The target is a WbqC-like protein from Aeromicrobium.

Target sequence: MIVASRPADLLPCSTFWHEMATSDLFELEVDGRFRPGGHHCRVAMRGTWAVVPVLVCGPGATLDDVMIDPVEAPRALAEIVRRRYRSAPRWRTMGPLVTDVIDSIATDRLWELNVGLVAGVRELLGISTPVRVARRGERRPHRIGDALPVPSRHRVFTEDSVLTLLMDHDDPMDLVLAEHELYEEIRA

Starting minibinder sequence: MEITAEILSEEYDENDDLIYAEAEFRSEDGQSMIAYLSPETSLDTYLRLAMRFFGISSARLKIKR

Predicted starting complex, target first:
């Protein structure tokens, strides 16, 4: 049994989805340390950062303490997605599906937005791996390997959201499954 | 009532376009919180969020620095 665990990041890049697709159980960590330079509230879309507006009560906050506006955050995200991807090859078919996922999430917590987006994109990709929310004290003993290194220097470990794969490619899962092969080229 | 937002830092991309700003919001009664301001979101959204967090029903925003 392979159990993978990743932070509940905002629409993360293909490495995240590769780990989900190749595991028997995927855990979303919702209580990790919030860092503004991290990927909880921002992701690259077409090489430019997309940022969800958030409030935190101070240094040392965890992801599950981060607040968003339940109306403005999904609206802002959906508008950024439309602007960045409206010219994409699959915008006509995939665009409405992605914006419907965004519009279906009503919450004042960033972690719930991110979990909902993960669930929606998992369905769009066709990944059947069970996903559950996990906290540090509740994580399971069957974890195989800690965080895989994500080299910052390679385009395959792109910081672009999975949305770029969904919008640009007829079979984004081929690219998701292929991405992990490049880790072996870098591991030296 | 007045809420002050002090800009603590700004992060820019390769094209010198702002990615976000870090701001400390303070109420007159000494509460504070950190906001990560998106250039694509109005300051009124952050003011409403800060008012809800501070428990303030009416406030104006003052930007510092």
């Amino acid at each position: 049994m392979i159990v993978a665990s990743r932070p509940a990041d905002l629409l993360p890049c293909s490495t995240f989805w590769h780990e989900m697709a190749t595991s028997d159980l995927f855990e979303l960590e919702v209580d990790g340390r919030f860092r503004p330079g991290g990927h909880h509230c921002r992701v690259a879309m077409r090489g430019t950062w997309a940022v969800v507006p958030v409030l935190v009560c101070g240094p040392g906050a965890t992801l599950d303490d981060v607040m968003i506006d339940p109306v403005e955050a999904p609206r802002a995200l959906a508008e950024i997605v439309r602007r960045r991807y409206r010219s994409a090859p699959r915008w006509r078919t995939m665009g409405p599906l992605v914006t419907d996922v965004i519009d279906s999430i009503a919450t004042d917590r960033l972690w719930e937005l991110n979990v909902g987006l993960v669930a929606g994109v998992r369905e769009l990709l066709g990944i059947s791996t069970p996903v559950r929310v996990a906290r540090r004290g509740e994580r399971r003993p069957h974890r195989i390997g800690d965080a895989l290194p994500v080299p910052s220097r390679h385009r395959v470990f792109t910081e672009d959201s999975v949305l770029t794969l969904l919008m640009d490619h007829d079979d984004p899962m081929d690219l998701v499954l292929a991405e992990h092969e490049l880790y072996e080229e870098i591991r030296a | 009532m007045e809420i002050t937002a002090e800009i603590l830092s700004e992060e820019y991309d390769e094209n010198d376009d702002l990615i976000y700003a870090e701001a400390e919001f303070r109420s007159e009664d000494g509460q504070s919180m950190i906001a990560y301001l998106s250039p694509e979101t109005s300051l009124d959204t952050y003011l409403r969020l800060a008012m809800r967090f501070f428990g303030i029903s009416s406030a104006r925003l003052k930007i510092k620095r």

All structures and effects on binding described here are computed, not measured.

## Positions 19 and 43

What does Ile19→Met/Leu43→Ile do to the starting binder? This variant comes out far ahead in the prediction and becomes the baseline. The starting design has no reliable placement on the target, whereas now Met19, on the binder's second strand, rests against target Gly37. Glycine leaves backbone exposed, and flexible methionine may cover it more easily than branched isoleucine. Ile43, in the binder's helix, makes no lasting contact, but an indirect contribution remains possible.

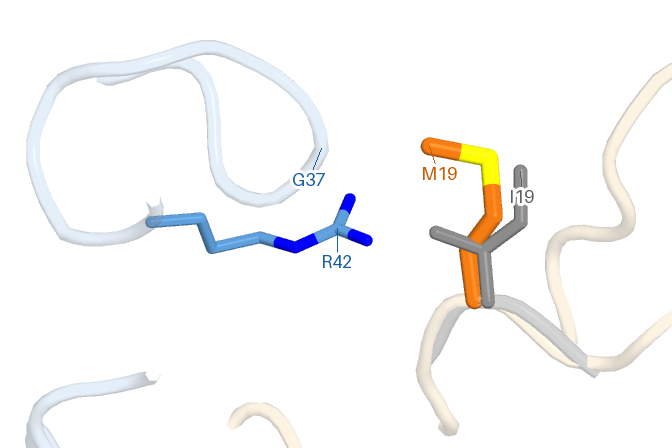
Ile19→Met near target Gly37 and Arg42, with the old binder laid onto the new pose, the old side chain gray, the new one orange and target residues blue. The close-ups each come from a single predicted structure, whose polar contacts are dashed; the text follows the consensus of the predictions, so the two can differ.

## Positions 40 and 49

How does Glu40→Asp/Leu49→Phe fare? It falls far behind in the prediction. In the baseline, the binder's loop residue Glu40 grazes target Trp49 and Val51, while its helical Leu49 nestles against target Val54, Leu55, Ile68 and Asp69. With a shorter acid and a larger hydrophobe, the binder has no dependable pose, and either change could be responsible.

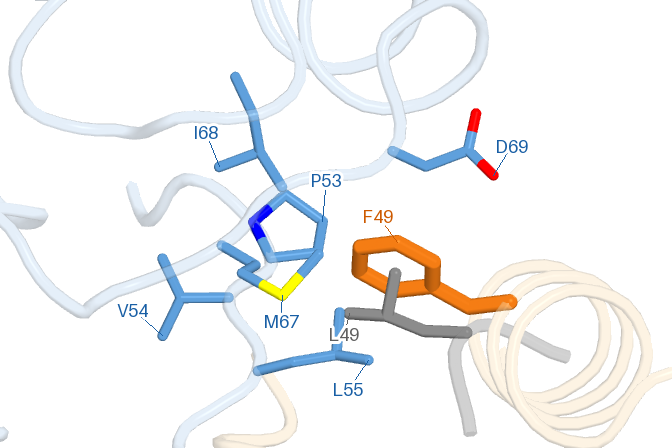
Leu49→Phe beside target Pro53, Val54, Leu55, Met67, Ile68 and Asp69.

## Positions 49 and 53

What about Leu49→Phe/Phe53→Tyr, both in the binder's helix? The pair is predicted to impair binding severely. Baseline Phe53 lies against target Met67 and Ile68, next to the patch that Leu49 covers. Adding bulk and a polar hydroxyl together may disturb this largely greasy surface, though the variant's placement is too uncertain to show how.

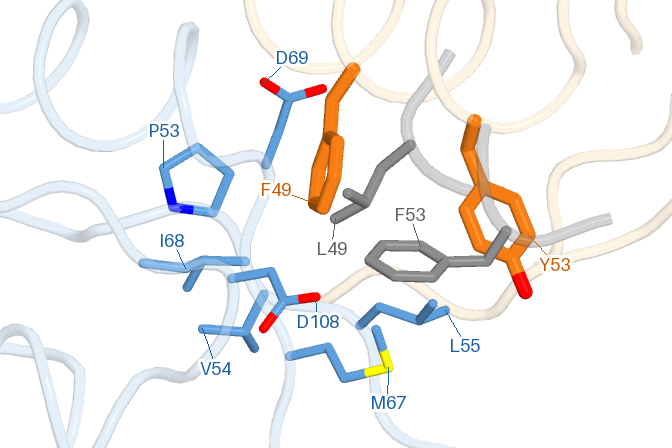
Leu49→Phe/Phe53→Tyr with target Val54, Leu55, Met67, Ile68 and Asp69.

## Positions 46 and 48

Where does Tyr46→Phe/Arg48→Ala leave the binder? It ends up far behind in the prediction, without a trustworthy pose. In the baseline helix, Tyr46 leans on target Pro53 and Arg48 forms a salt bridge with target Glu72. The substitutions keep the ring but remove its hydroxyl and the arginine's charge, so either polar group might matter.

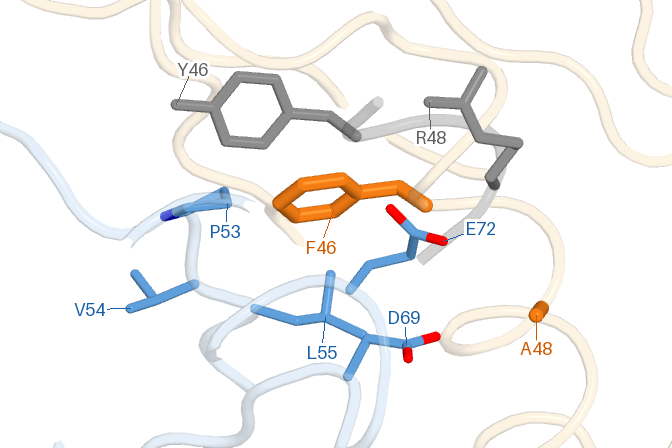
Tyr46→Phe/Arg48→Ala near target Pro53, Val54, Leu55, Asp69 and Glu72.

## Positions 45 and 50

What comes of adding rings to the helix with Thr45→Phe/Ala50→Tyr? Predicted binding is about unchanged, and the baseline stays. Phe45 keeps threonine's contact with target Pro53 and also reaches Glu72. Tyr50 sits against target Leu55, which alanine only brushes. Elsewhere, binder Met19 picks up target Arg42, while binder Phe53 loses target Ile68. There seems to be room for rings here, but the extra contact brings no net gain.

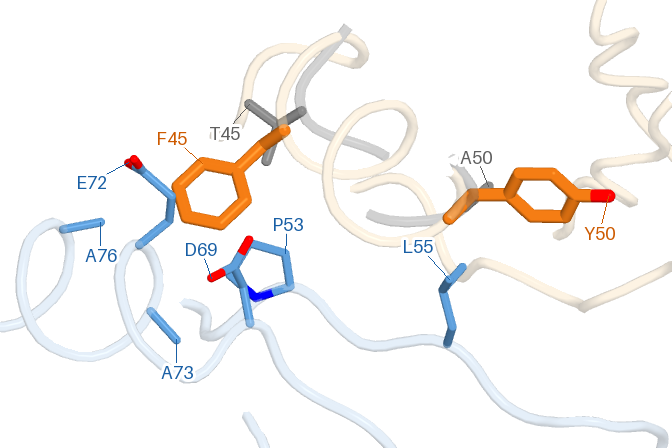
Thr45→Phe/Ala50→Tyr beside target Pro53, Leu55 and Glu72.

## Positions 19 and 36

What happens in the binder's strands with Met19→Gln/Tyr36→Glu? The prediction puts this variant far behind, with no settled position on the target. Baseline Met19 covers target Gly37, and Tyr36, on the third strand, fits against target Phe34, Pro36 and Val56. A polar amide and a charged carboxylate probably suit these mostly nonpolar neighbors poorly, though their effects cannot be separated.

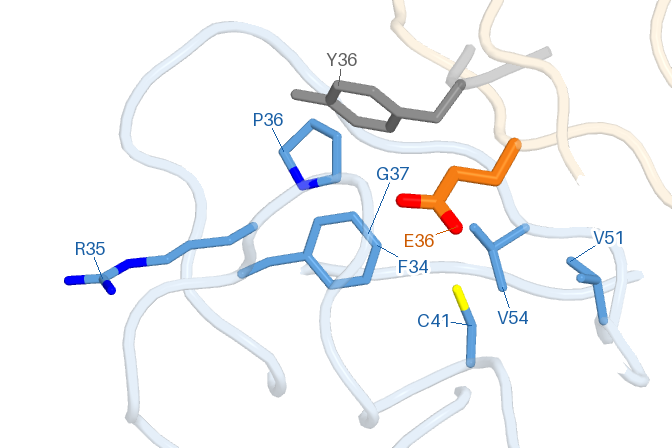
Tyr36→Glu among target residues including Phe34, Pro36, Gly37 and Val54.

## Positions 46 and 52

How does the helix respond to Tyr46→Phe/Arg52→Asn? Predicted binding is greatly impaired, and no convincing pose emerges. Baseline Arg52 lies along target Asp69 and Pro70 and forms a salt bridge with Asp69, which short, neutral asparagine cannot reproduce. The binder's ring beside target Pro53 again loses its hydroxyl, so the charge may not be the whole explanation.

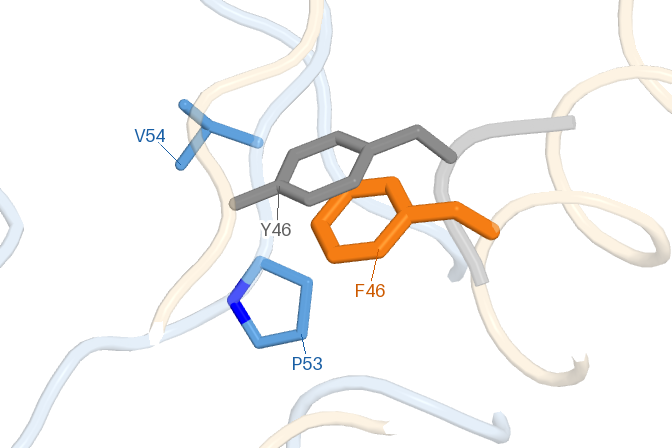
Tyr46→Phe next to target Pro53 and Val54.

## Positions 48 and 52

What follows when Arg48→Thr/Arg52→Met replaces both arginines in the helix? The variant comes out behind in the prediction, although it keeps a defined pose. Binder Thr48 has no persistent contact, so the salt bridge to target Glu72 is gone. Binder Met52 still lies along target Asp69 and Pro70 but cannot pair with the acid. Since that packing survives, the lost charge pairs are the likely cost.

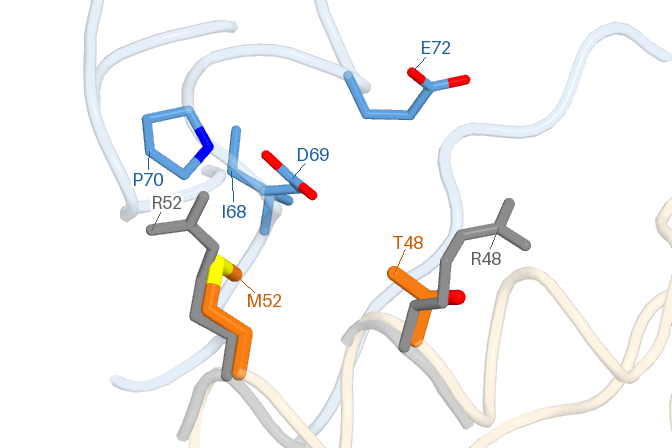
Arg48→Thr/Arg52→Met with target Ile68, Asp69, Pro70 and Glu72.

## Positions 33 and 46

What is the effect of Met33→Ile/Tyr46→Val? It is predicted to impair binding heavily, leaving the binder's placement unresolved. Baseline Met33 extends from the third strand across target Leu55, Val56, Cys57 and Met67, while Tyr46 meets target Pro53. Both replacements are shorter and branch close to the backbone, so they may fit these surfaces badly. Valine is also a poor helix former.

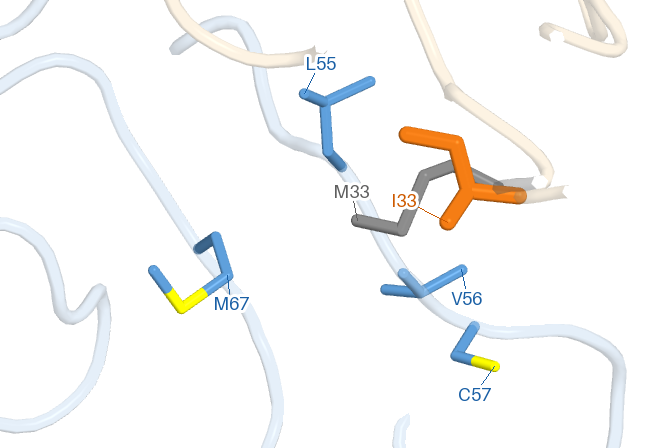
Met33→Ile beside target Leu55, Val56, Cys57 and Met67.

## Positions 36 and 52

How does Tyr36→Phe/Arg52→Glu compare with the baseline? It lands far behind in the prediction, with no credible pose. Glutamate puts a negative charge where binder Arg52 pairs with target Asp69, so repulsion is a plausible cause. Phe36 keeps the ring that meets target Phe34, Pro36 and Val56 in the baseline, but the cost of removing its hydroxyl is unknown.

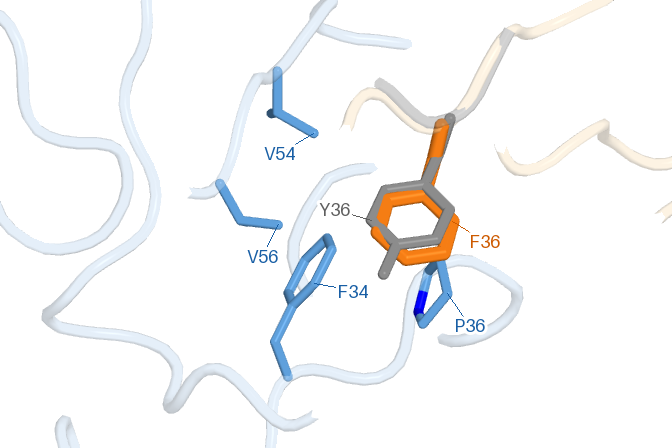
Tyr36→Phe near target Phe34, Pro36, Val54 and Val56, with the variant laid onto the earlier design's pose.

## Positions 10 and 33

What does Glu10→Arg/Met33→Leu change? The variant is roughly level in the prediction and is not carried forward. Position 10, on the binder's first strand, makes no regular target contact with either charge. Binder Leu33 holds on to target Leu55 and Cys57 but gives up Val56 and Met67. This suggests that a hydrophobe covering only part of methionine's patch can suffice.

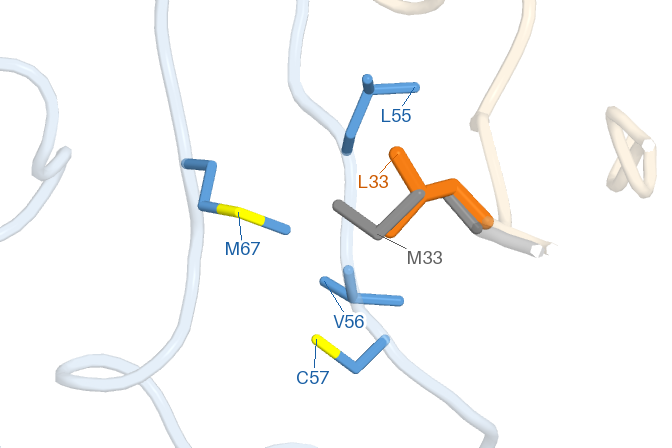
Met33→Leu alongside target Leu55, Val56, Cys57 and Met67.

## Positions 52 and 53

How do the conservative substitutions Arg52→Lys/Phe53→Tyr turn out? Together they are predicted to impair binding sharply. Binder Lys52 keeps the salt bridge to target Asp69 but loses arginine's packing along Asp69 and Pro70. Binder Tyr53 still touches target Met67, and trades packing against Ile68 for a hydrogen bond to its backbone. The polar bonds apparently fail to make up for the lost packing, though these modest shifts hardly explain so large a drop.

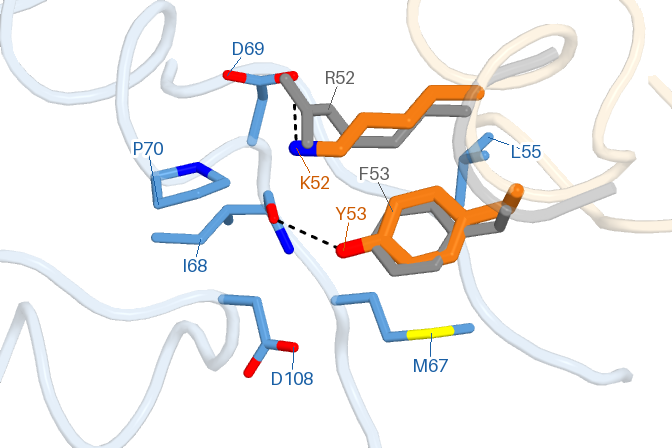
Arg52→Lys/Phe53→Tyr with target Met67, Ile68, Asp69 and Pro70.

## Positions 20 and 53

What results from removing two rings with Tyr20→Met/Phe53→Leu? This variant trails far behind in the prediction. On the binder's second strand, Tyr20 covers target Pro36 and Gly37, whereas Met20 meets Val51 instead. Binder Leu53 keeps target Met67 but exchanges Ile68 for Leu55.

Other contacts move too. Binder Met19 leaves target Gly37 for Trp49, binder Met33 loses target Met67, and binder Arg52 loses target Pro70. Binder Glu11 gains a salt bridge with target Arg42, and binder Glu40 reaches target Ile80. Such widespread change suggests that the binder shifts into a poorer fit without one or both rings.

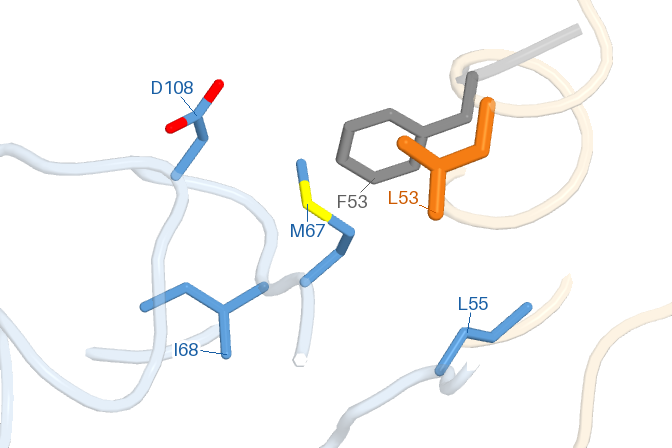
Phe53→Leu near target Leu55, Met67, Ile68 and Asp108.

## Positions 35 and 49

Where does Ala35→Leu/Leu49→Phe stand? The prediction places it far behind, and its pose is unreliable. Baseline Ala35, on the third strand, only skims target Val54 and Leu55, which binder Leu49 also contacts. Enlarging two side chains that face the same spot may crowd it, although neither is tested alone.

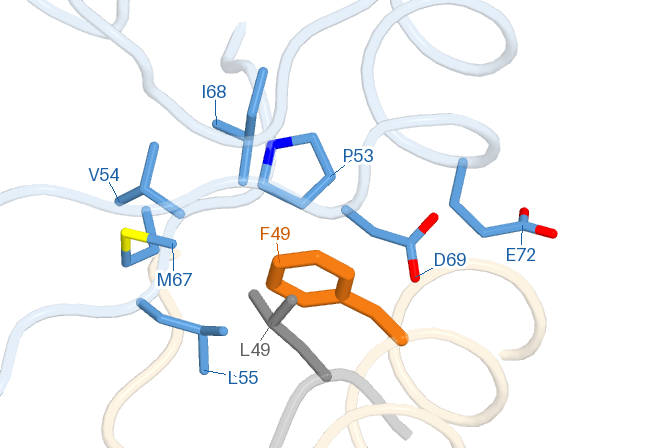
Leu49→Phe facing target residues including Val54, Leu55, Ile68 and Asp69.

## Positions 41 and 49

What does Thr41→His/Leu49→Phe do? It is predicted to improve binding and becomes the baseline. In the loop before the binder's helix, Thr41 only just reaches target Pro53, whereas His41 sits against Val51 and Pro53 and hydrogen bonds to the Val51 backbone. Binder Phe49 keeps all of leucine's partners and adds target Met67. Binder Glu40 settles against target Val51, while binder Met33 loses target Met67 and binder Phe53 loses target Ile68.

The three earlier variants carrying Phe49 all fall far behind, so its effect appears to depend on the accompanying substitution. His41 may anchor a pose that accommodates the ring, or the earlier partners may themselves be harmful.

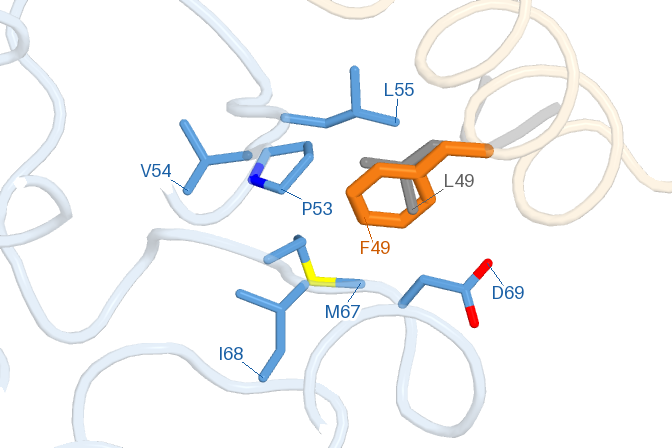
Leu49→Phe with target Pro53, Val54, Leu55, Met67, Ile68 and Asp69.

## What the target wants

The best design overall carries Ile19→Met/Thr41→His/Leu43→Ile/Leu49→Phe. It comes out far ahead of the start in the prediction, with a confidently modelled interface.

Final sequence: MEITAEILSEEYDENDDLMYAEAEFRSEDGQSMIAYLSPEHSIDTYLRFAMRFFGISSARLKIKR

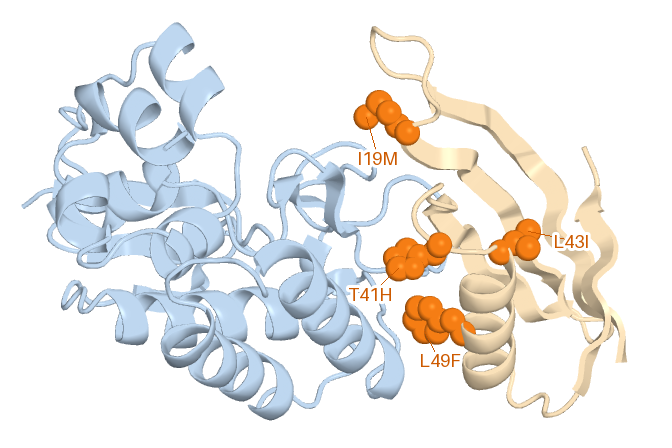
The whole final complex, with the target pale blue, the binder pale orange and side chains that differ from the start as orange spheres.

The predictions favor largely nonpolar coverage from the binder's strands. Met19 and Tyr20 cover target Gly37, with Tyr20 also on Pro36, and binder Tyr36 meets target Phe34, Pro36 and Val56. Binder position 33 takes methionine or leucine against target Leu55 and Cys57. Next to it, Ile34 forms a backbone-to-backbone hydrogen bond with target Val56 and contacts Gly58.

In the binder's loop, Ser38, Glu40 and His41 gather around target Val51, with histidine supplying both a ring and a hydrogen bond. In its helix, Thr45 and Tyr46 rest on target Pro53. Position 49 calls for a hydrophobe against target Val54, Leu55 and Ile68, with phenylalanine favored only alongside His41. Arg52 supplies the positive charge opposite target Asp69.

Because every variant pairs two substitutions, the cautions are tentative. The predictions argue against removing the binder's arginines at 48 and 52, replacing its Tyr20, Tyr36, Tyr46 or Phe53 even with close relatives, making position 19 polar, and enlarging positions 35 and 49 together. Added rings at 45 and 50 bring no predicted benefit.